The target was a putative bacterial limonene-1,2-epoxide hydrolase. The site was a face of beta strands and neighbouring loops, with hydrophobic and aromatic side chains set among threonines and a few charges.

Target sequence: MILTPADGKTDDERFVLAFLDLWDKQDVDGLIASFTQDATYKDMPLPPRVGLDAIRAYIERIFSAFGVRIETAHIATTGSVIFTERIDYLTQTGPNEPTVPLPVTGVMEMRDGKIAFWRDYLDLRTAEEGLGIKIRADVEGQHIG

Starting minibinder, 63 residues: SDEDDEDEKEREAEVKEFKKLVKKLKGDNGEPARKILESFLEHGPSAEQMRDLMKVLKKVLAQ

Predicted complex (target, then binder):
Amino acid sequence: MILTPADGKTDDERFVLAFLDLWDKQDVDGLIASFTQDATYKDMPLPPRVGLDAIRAYIERIFSAFGVRIETAHIATTGSVIFTERIDYLTQTGPNEPTVPLPVTGVMEMRDGKIAFWRDYLDLRTAEEGLGIKIRADVEGQHIG
Amino acid sequence: SDEDDEDEKEREAEVKEFKKLVKKLKGDNGEPARKILESFLEHGPSAEQMRDLMKVLKKVLAQ
């Protein structure tokens, strides 16, 4: 069963489920508003993004490369930590491009009703091979003068 | 090589420790978290990812 925000058992769970729904709308402003000002966002195979400016730049780079639609199968809360089990459907930009189902385990540390630290555990090779792109090499080889 | 055998034993010990931590998540909120973490293991996470998530679990359990 795919969870919707109404399925959340706490305010934080409902918030996280709504946040995950924003991805297929590419609502960058809504996504950024969901983080604390000092938040960290880390796709675990990649370097962390610290602070809202870095997080925004990363999300904008993602959306420039592919679309994301998230289906959450399970959510659990322990204290201020939320666990999710998801399938993130990645679709290369453009019509009739393939959609790659990417299994993801997410961990979010919550603070004051917002996301303070988001860790996604995923197999980067699955995304790269399915989309036909080189995500790790692009991120790690990028030089900003 | 003996180094390859030691790596396999180390991975098996990490999986065993991870499973022990997961079992410590008790109560009604514990079962949904255990399901998620068992699914994580089934997807074959890297050693780095498993060690990083174990740090989170230890922190959660210490609270």

All structures and mutation effects here came from computation, and none was measured in an experiment.

The binder used two helices to cover the site. On helix 2, Ile36 lay against the target's His74, Ile75, Phe83, Thr84 and Glu85, while Phe40 rested on the target's Thr105 and Tyr121. On helix 3, Gln49, Asp52 and Leu53 gathered around that same tyrosine, and Asp52 and Lys59 formed salt bridges with the target's Arg119 and Glu109, respectively. All mutations were in the binder. Each design was made from the best design so far and compared with it, and its mutations were carried forward only if it ranked better.

The first design carried Q49M and L53F, and it ranked worse. Leu53 had touched only target Tyr121, whereas phenylalanine also reached Phe83, Thr105 and Val107. Methionine, however, lost Gln49's hydrogen bond to the backbone of target Leu122. That loss, or crowding by the ring, may have outweighed the added packing.

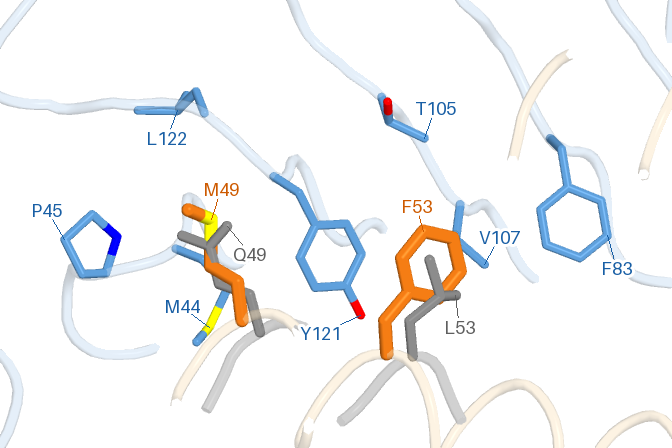
Q49M and L53F near target Phe83, Tyr121 and Leu122, with old side chains gray, new ones orange and target residues blue. Here and below, any dashes link polar atoms that lie close in one sampled model; the text follows the consensus of the predictions, so the two can differ.

With I36D, D52H and V60Q, predicted affinity decreased sharply. No reliable complex emerged, so the new contacts were unknown. Ile36 had covered target Phe83, and Val60 had covered target Thr78 and Val81. Burying polar replacements there was probably costly, and histidine also removed the negative charge facing target Arg119.

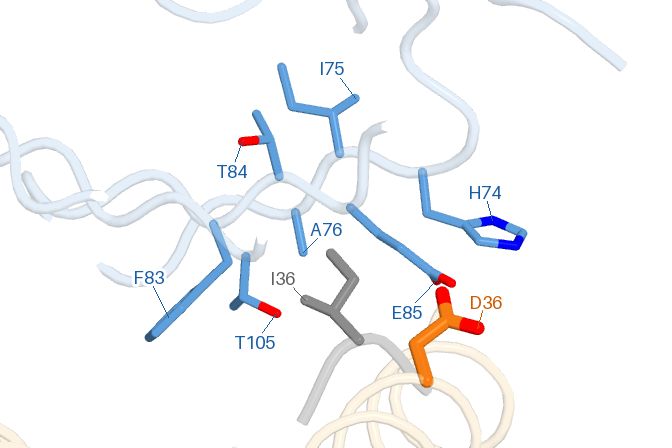
I36D laid onto the earlier design's pose, beside target Ile75, Phe83 and Glu85.

Predicted binding was reduced by H43I and D52E. Isoleucine kept the histidine's contact with target Pro103 and extended to Val104, Thr105, Tyr121 and Leu122. Glu52 touched only target Met44, giving up the aspartate's salt bridge to Arg119 and hydrogen bond to Tyr121, and binder Gln49 lost its backbone partner too. The extra hydrophobic contact apparently did not pay for these losses.

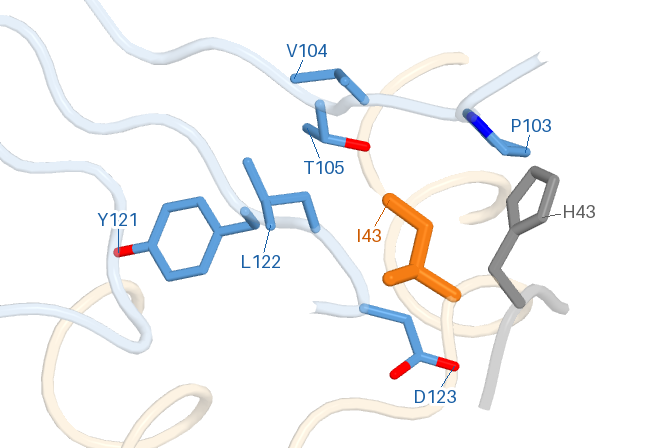
H43I near target Pro103, Thr105 and Tyr121.

A design with I36H, H43L and K59N ranked far worse and could not be placed on the target with confidence. It put a polar ring where Ile36 had met target Phe83, changed the residue over target Pro103 and removed the lysine paired with target Glu109. Any of these could have contributed.

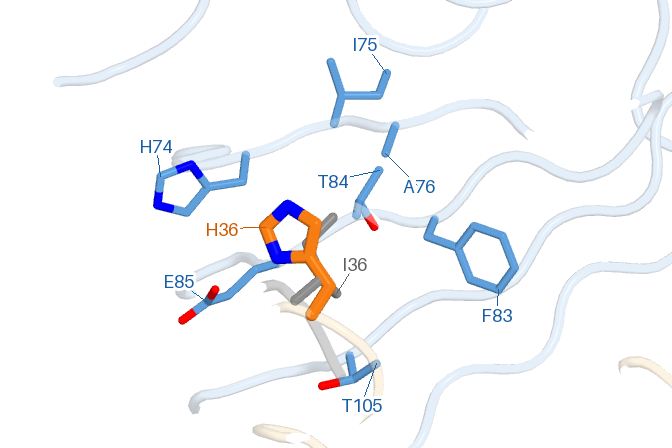
I36H among target His74, Phe83 and Glu85.

I36S with V56R made the binder much less likely to bind, by the model. Of the isoleucine's broad patch on the target, serine retained only Glu85. Val56 had rested on target Val107 and Arg119, but arginine left Val107 and brought its positive charge close to Arg119. Lost packing and repulsion were both plausible causes.

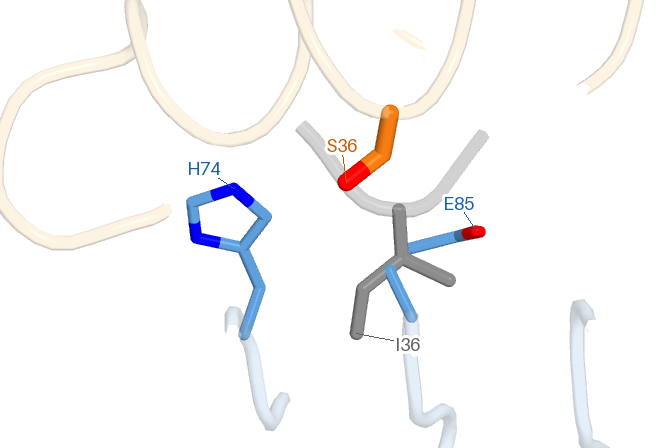
I36S beside target His74 and Glu85, with the old binder laid onto the new pose.

The combination of S39F, Q49R and L53F was predicted to be very harmful. Phe39 traded the serine's hydrogen bond to target Glu85 for contact with Glu85, Ile87 and Pro103. Arg49 still bonded to the backbone of target Leu122 but left Met44 and Tyr121. Phe53 again reached target Phe83, while binder Ala33 and Leu37 came away from it, suggesting that the added bulk unseated helix 2.

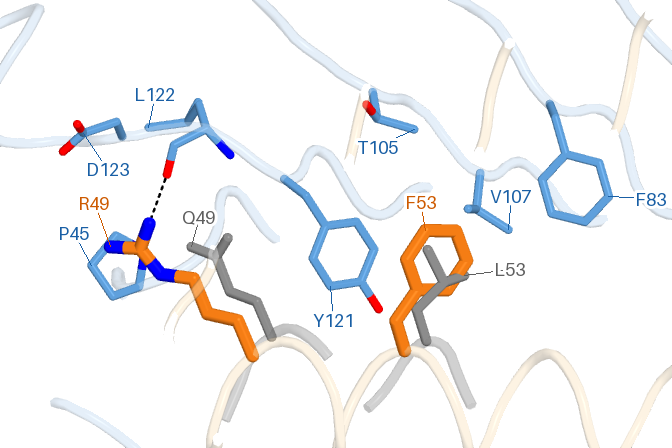
Q49R and L53F near target Phe83, Tyr121 and Leu122.

V56L and L57H greatly reduced predicted binding, leaving no dependable pose. Val56 had lain against target Val107 and Arg119, and Leu57 against target Phe83. A larger side chain at the first position or a more polar one at the second may have spoiled the fit of helix 3.

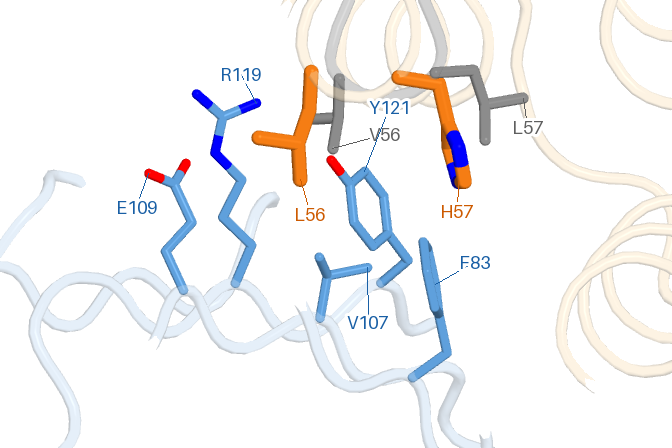
V56L and L57H facing target Phe83, Val107 and Arg119.

The design pairing L37Y with Q49M ranked far worse. Tyrosine touched target Phe83 as leucine had, but binder Pro32 and Ala33 lost their contacts with target Ala76 and Phe83, as though the ring had propped up that end of the helix. Met49 again lacked the glutamine's hydrogen bond to target Leu122.

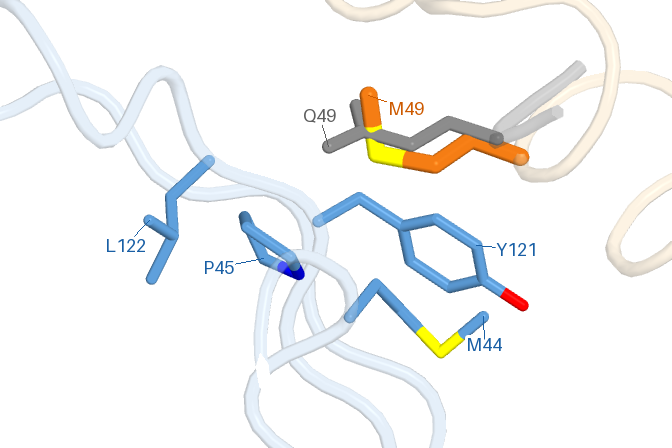
Q49M beside target Met44, Tyr121 and Leu122.

Q49E and D52E left predicted binding about unchanged. Glu49 kept only target Tyr121 and Glu52 only target Met44, so the original hydrogen bonds and the salt bridge to target Arg119 were gone. The contacts did not explain this tolerance, which cautions against blaming earlier setbacks on those bonds alone.

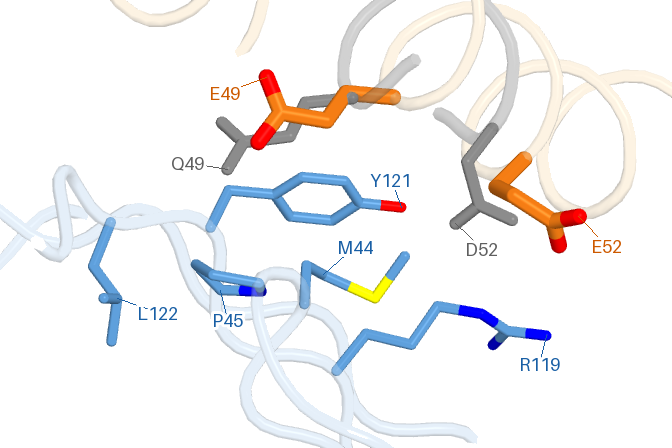
Q49E and D52E near target Met44, Arg119 and Tyr121.

Predicted affinity fell steeply with S39Y, F40N and L53V. Tyr39 exchanged the serine's bond to target Glu85 for one to the Arg86 backbone, and Val53 still touched target Tyr121. Asn40 hydrogen-bonded to target Thr105 but no longer reached Tyr121 as phenylalanine had. New polar bonds seemed a poor substitute for hydrophobic bulk.

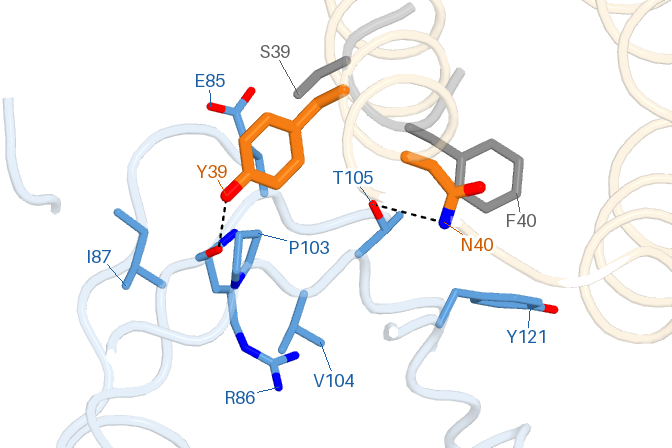
S39Y and F40N near target Glu85, Arg86, Thr105 and Tyr121.

A design with S39A, D52S and K59R ranked better. Ala39 rested against target Glu85 without the serine's hydrogen bond. Ser52 gave up the salt bridge to target Arg119 but kept the bond to Tyr121, which now also bonded to the backbone of binder Leu53. Arg59 preserved the salt bridge to target Glu109, despite lying near Arg119. Smaller side chains may have let the helices settle closer, although no single mutation could be credited. All three were carried forward in the new best design so far.

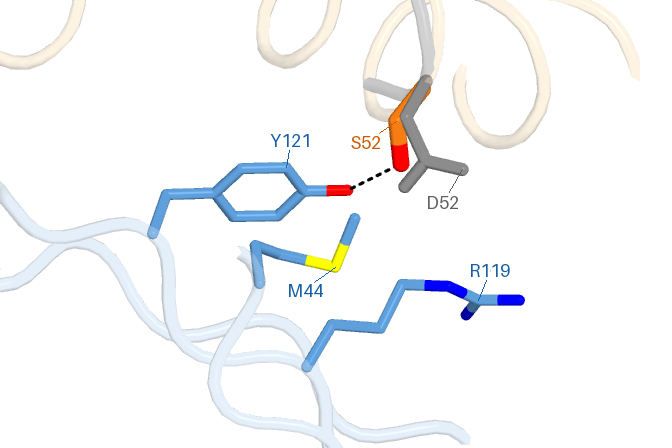
D52S beside target Met44, Arg119 and Tyr121.

Adding A33R, I36M and Q49K made binding far less likely, by the model, and gave no trustworthy complex. Ala33 and Ile36 had both touched target Phe83, and Gln49 had touched target Tyr121. Long, flexible replacements, two of them charged, probably suited these close contacts poorly.

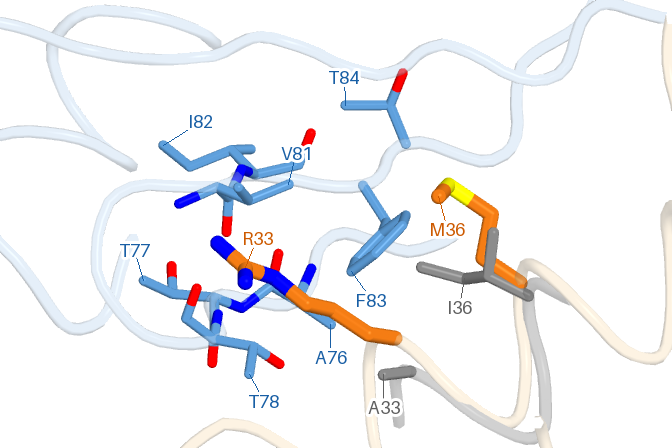
I36M and A33R laid onto the earlier design's pose, near target Ala76, Thr78 and Phe83.

A33F with Q49E ranked far worse. Phenylalanine added target Ala76, Thr77 and Thr78 to the alanine's contact with Phe83, while Glu49 lost the backbone hydrogen bond and only grazed target Tyr121 and Leu122. Q49E had been tolerated alongside D52E, so an oversized ring at position 33 was a reasonable suspect, though the background had since changed.

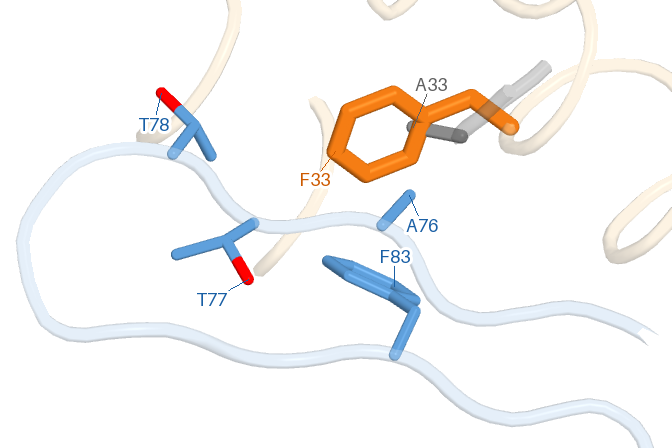
A33F against target Ala76, Thr77, Thr78 and Phe83.

I36M, F40L and L53M strongly reduced predicted binding. Met36 and Leu40 touched the same target residues as their predecessors, and Met53 added target Phe83. Binder His43 gained hydrogen bonds to target Thr105, but Gln49 lost its target contacts and Ser52 its bond to target Tyr121. Side-chain shape seemed to matter even when hydrophobic character was preserved.

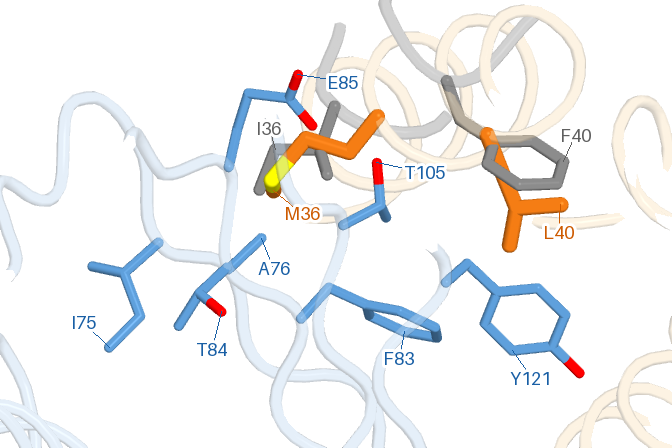
I36M and F40L over target Phe83, Thr105 and Tyr121.

L53S and V60A were predicted to be very harmful together, and no convincing pose was found. Leu53 had covered target Val107 and Tyr121, and Val60 target Thr78 and Val81. Shrinking both probably took away too much of the hydrophobic face of helix 3.

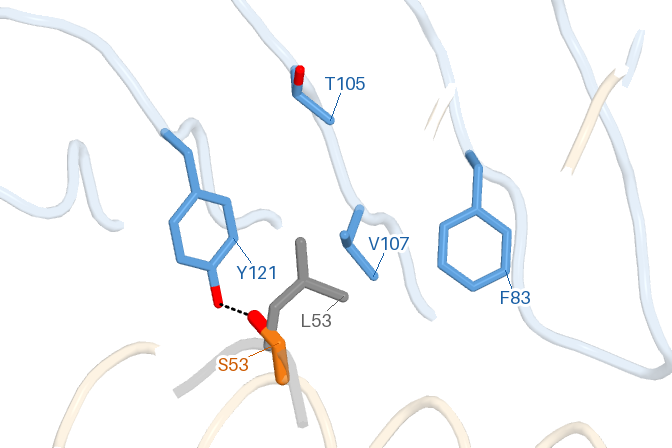
L53S near target Phe83, Val107 and Tyr121.

With A33I and H43Q, predicted affinity increased. Isoleucine kept the alanine's contact with target Phe83 and added Thr78, while glutamine lay on target Pro103 as histidine had. Elsewhere, binder Ser52 gained target Met44 and binder Leu57 left target Phe83. Better filling of the space at position 33 was a plausible reason, but the two mutations were not tested separately. Both joined the best design so far.

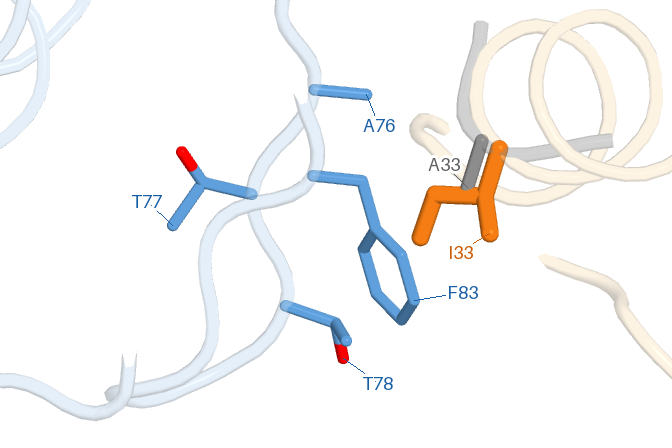
A33I beside target Thr78 and Phe83.

The design carrying P32T and L53Y ranked worse. Threonine made fuller contact with target Ala76, which proline had only brushed, and tyrosine reached target Phe83 and Val107 as well as Tyr121. Binder Ile36 gained target Thr105 but lost Ile75. As with phenylalanine, a ring at position 53 may have disturbed the neighbouring packing.

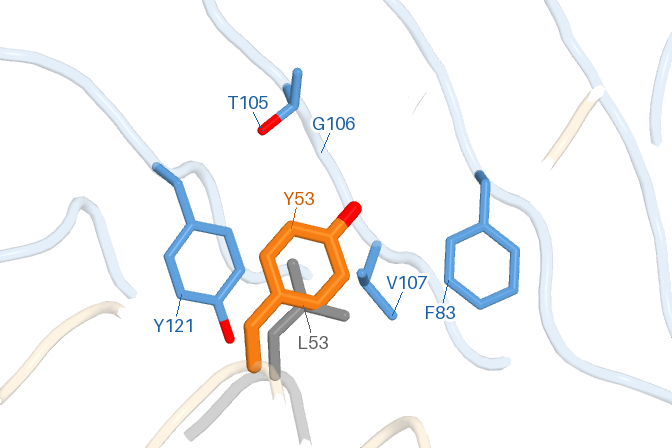
L53Y among target Phe83, Val107 and Tyr121.

I33N and F40S sharply decreased predicted affinity. Asn33 stayed on target Phe83, touched Ala76 and hydrogen-bonded to Thr78. Ser40 kept target Thr105 but lost Tyr121, whose bond to the backbone of binder Leu53 also disappeared. The likely cost was the loss of nonpolar cover over the target's two aromatic rings.

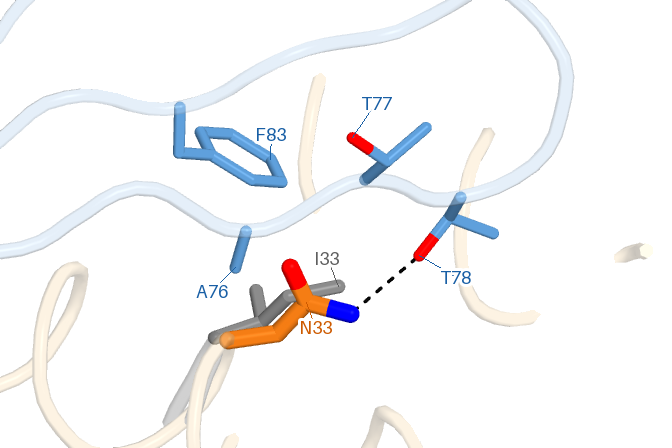
I33N near target Ala76, Thr78 and Phe83.

The best design overall carried A33I, S39A, H43Q, D52S and K59R. It ranked better than the starting binder, and its interface was predicted with confidence.

Final sequence: SDEDDEDEKEREAEVKEFKKLVKKLKGDNGEPIRKILEAFLEQGPSAEQMRSLMKVLKRVLAQ

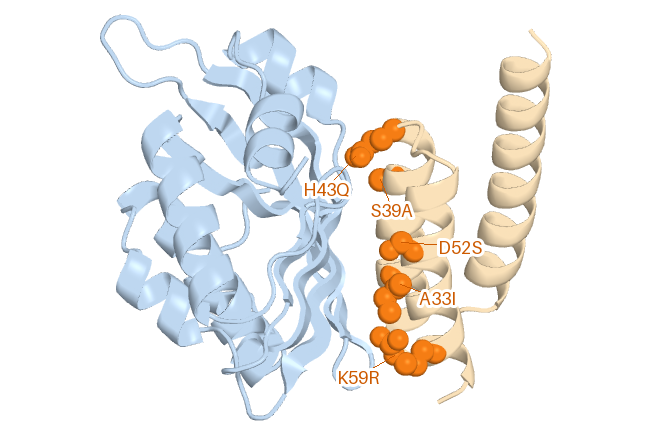
The whole final complex, with the target pale blue, the binder pale orange and side chains that differ from the start as orange spheres.

For this target, the predictions favored a closely fitted hydrophobic surface over Phe83 and Tyr121. Binder Ile33, Ile36 and Leu37 covered the first ring, Phe40 and Leu53 covered the second, and Val56 and Val60 extended the surface to target Val107 and Val81. Every design that replaced Ile36, Phe40 or Leu53 ranked lower, though always with other mutations present. Around that core, the favored binder had small residues at 39 and 52, glutamines at 43 and 49, and a positive charge at 59 facing target Glu109. A salt bridge to target Arg119 appeared dispensable.

The predictions argued against polar or undersized residues in the core, aromatic rings at binder positions 33, 37, 39 and 53, and a positive charge at 56 beside target Arg119. Side chains that touched more of the target often belonged to lower-ranked designs, so fit appeared to count for more than reach.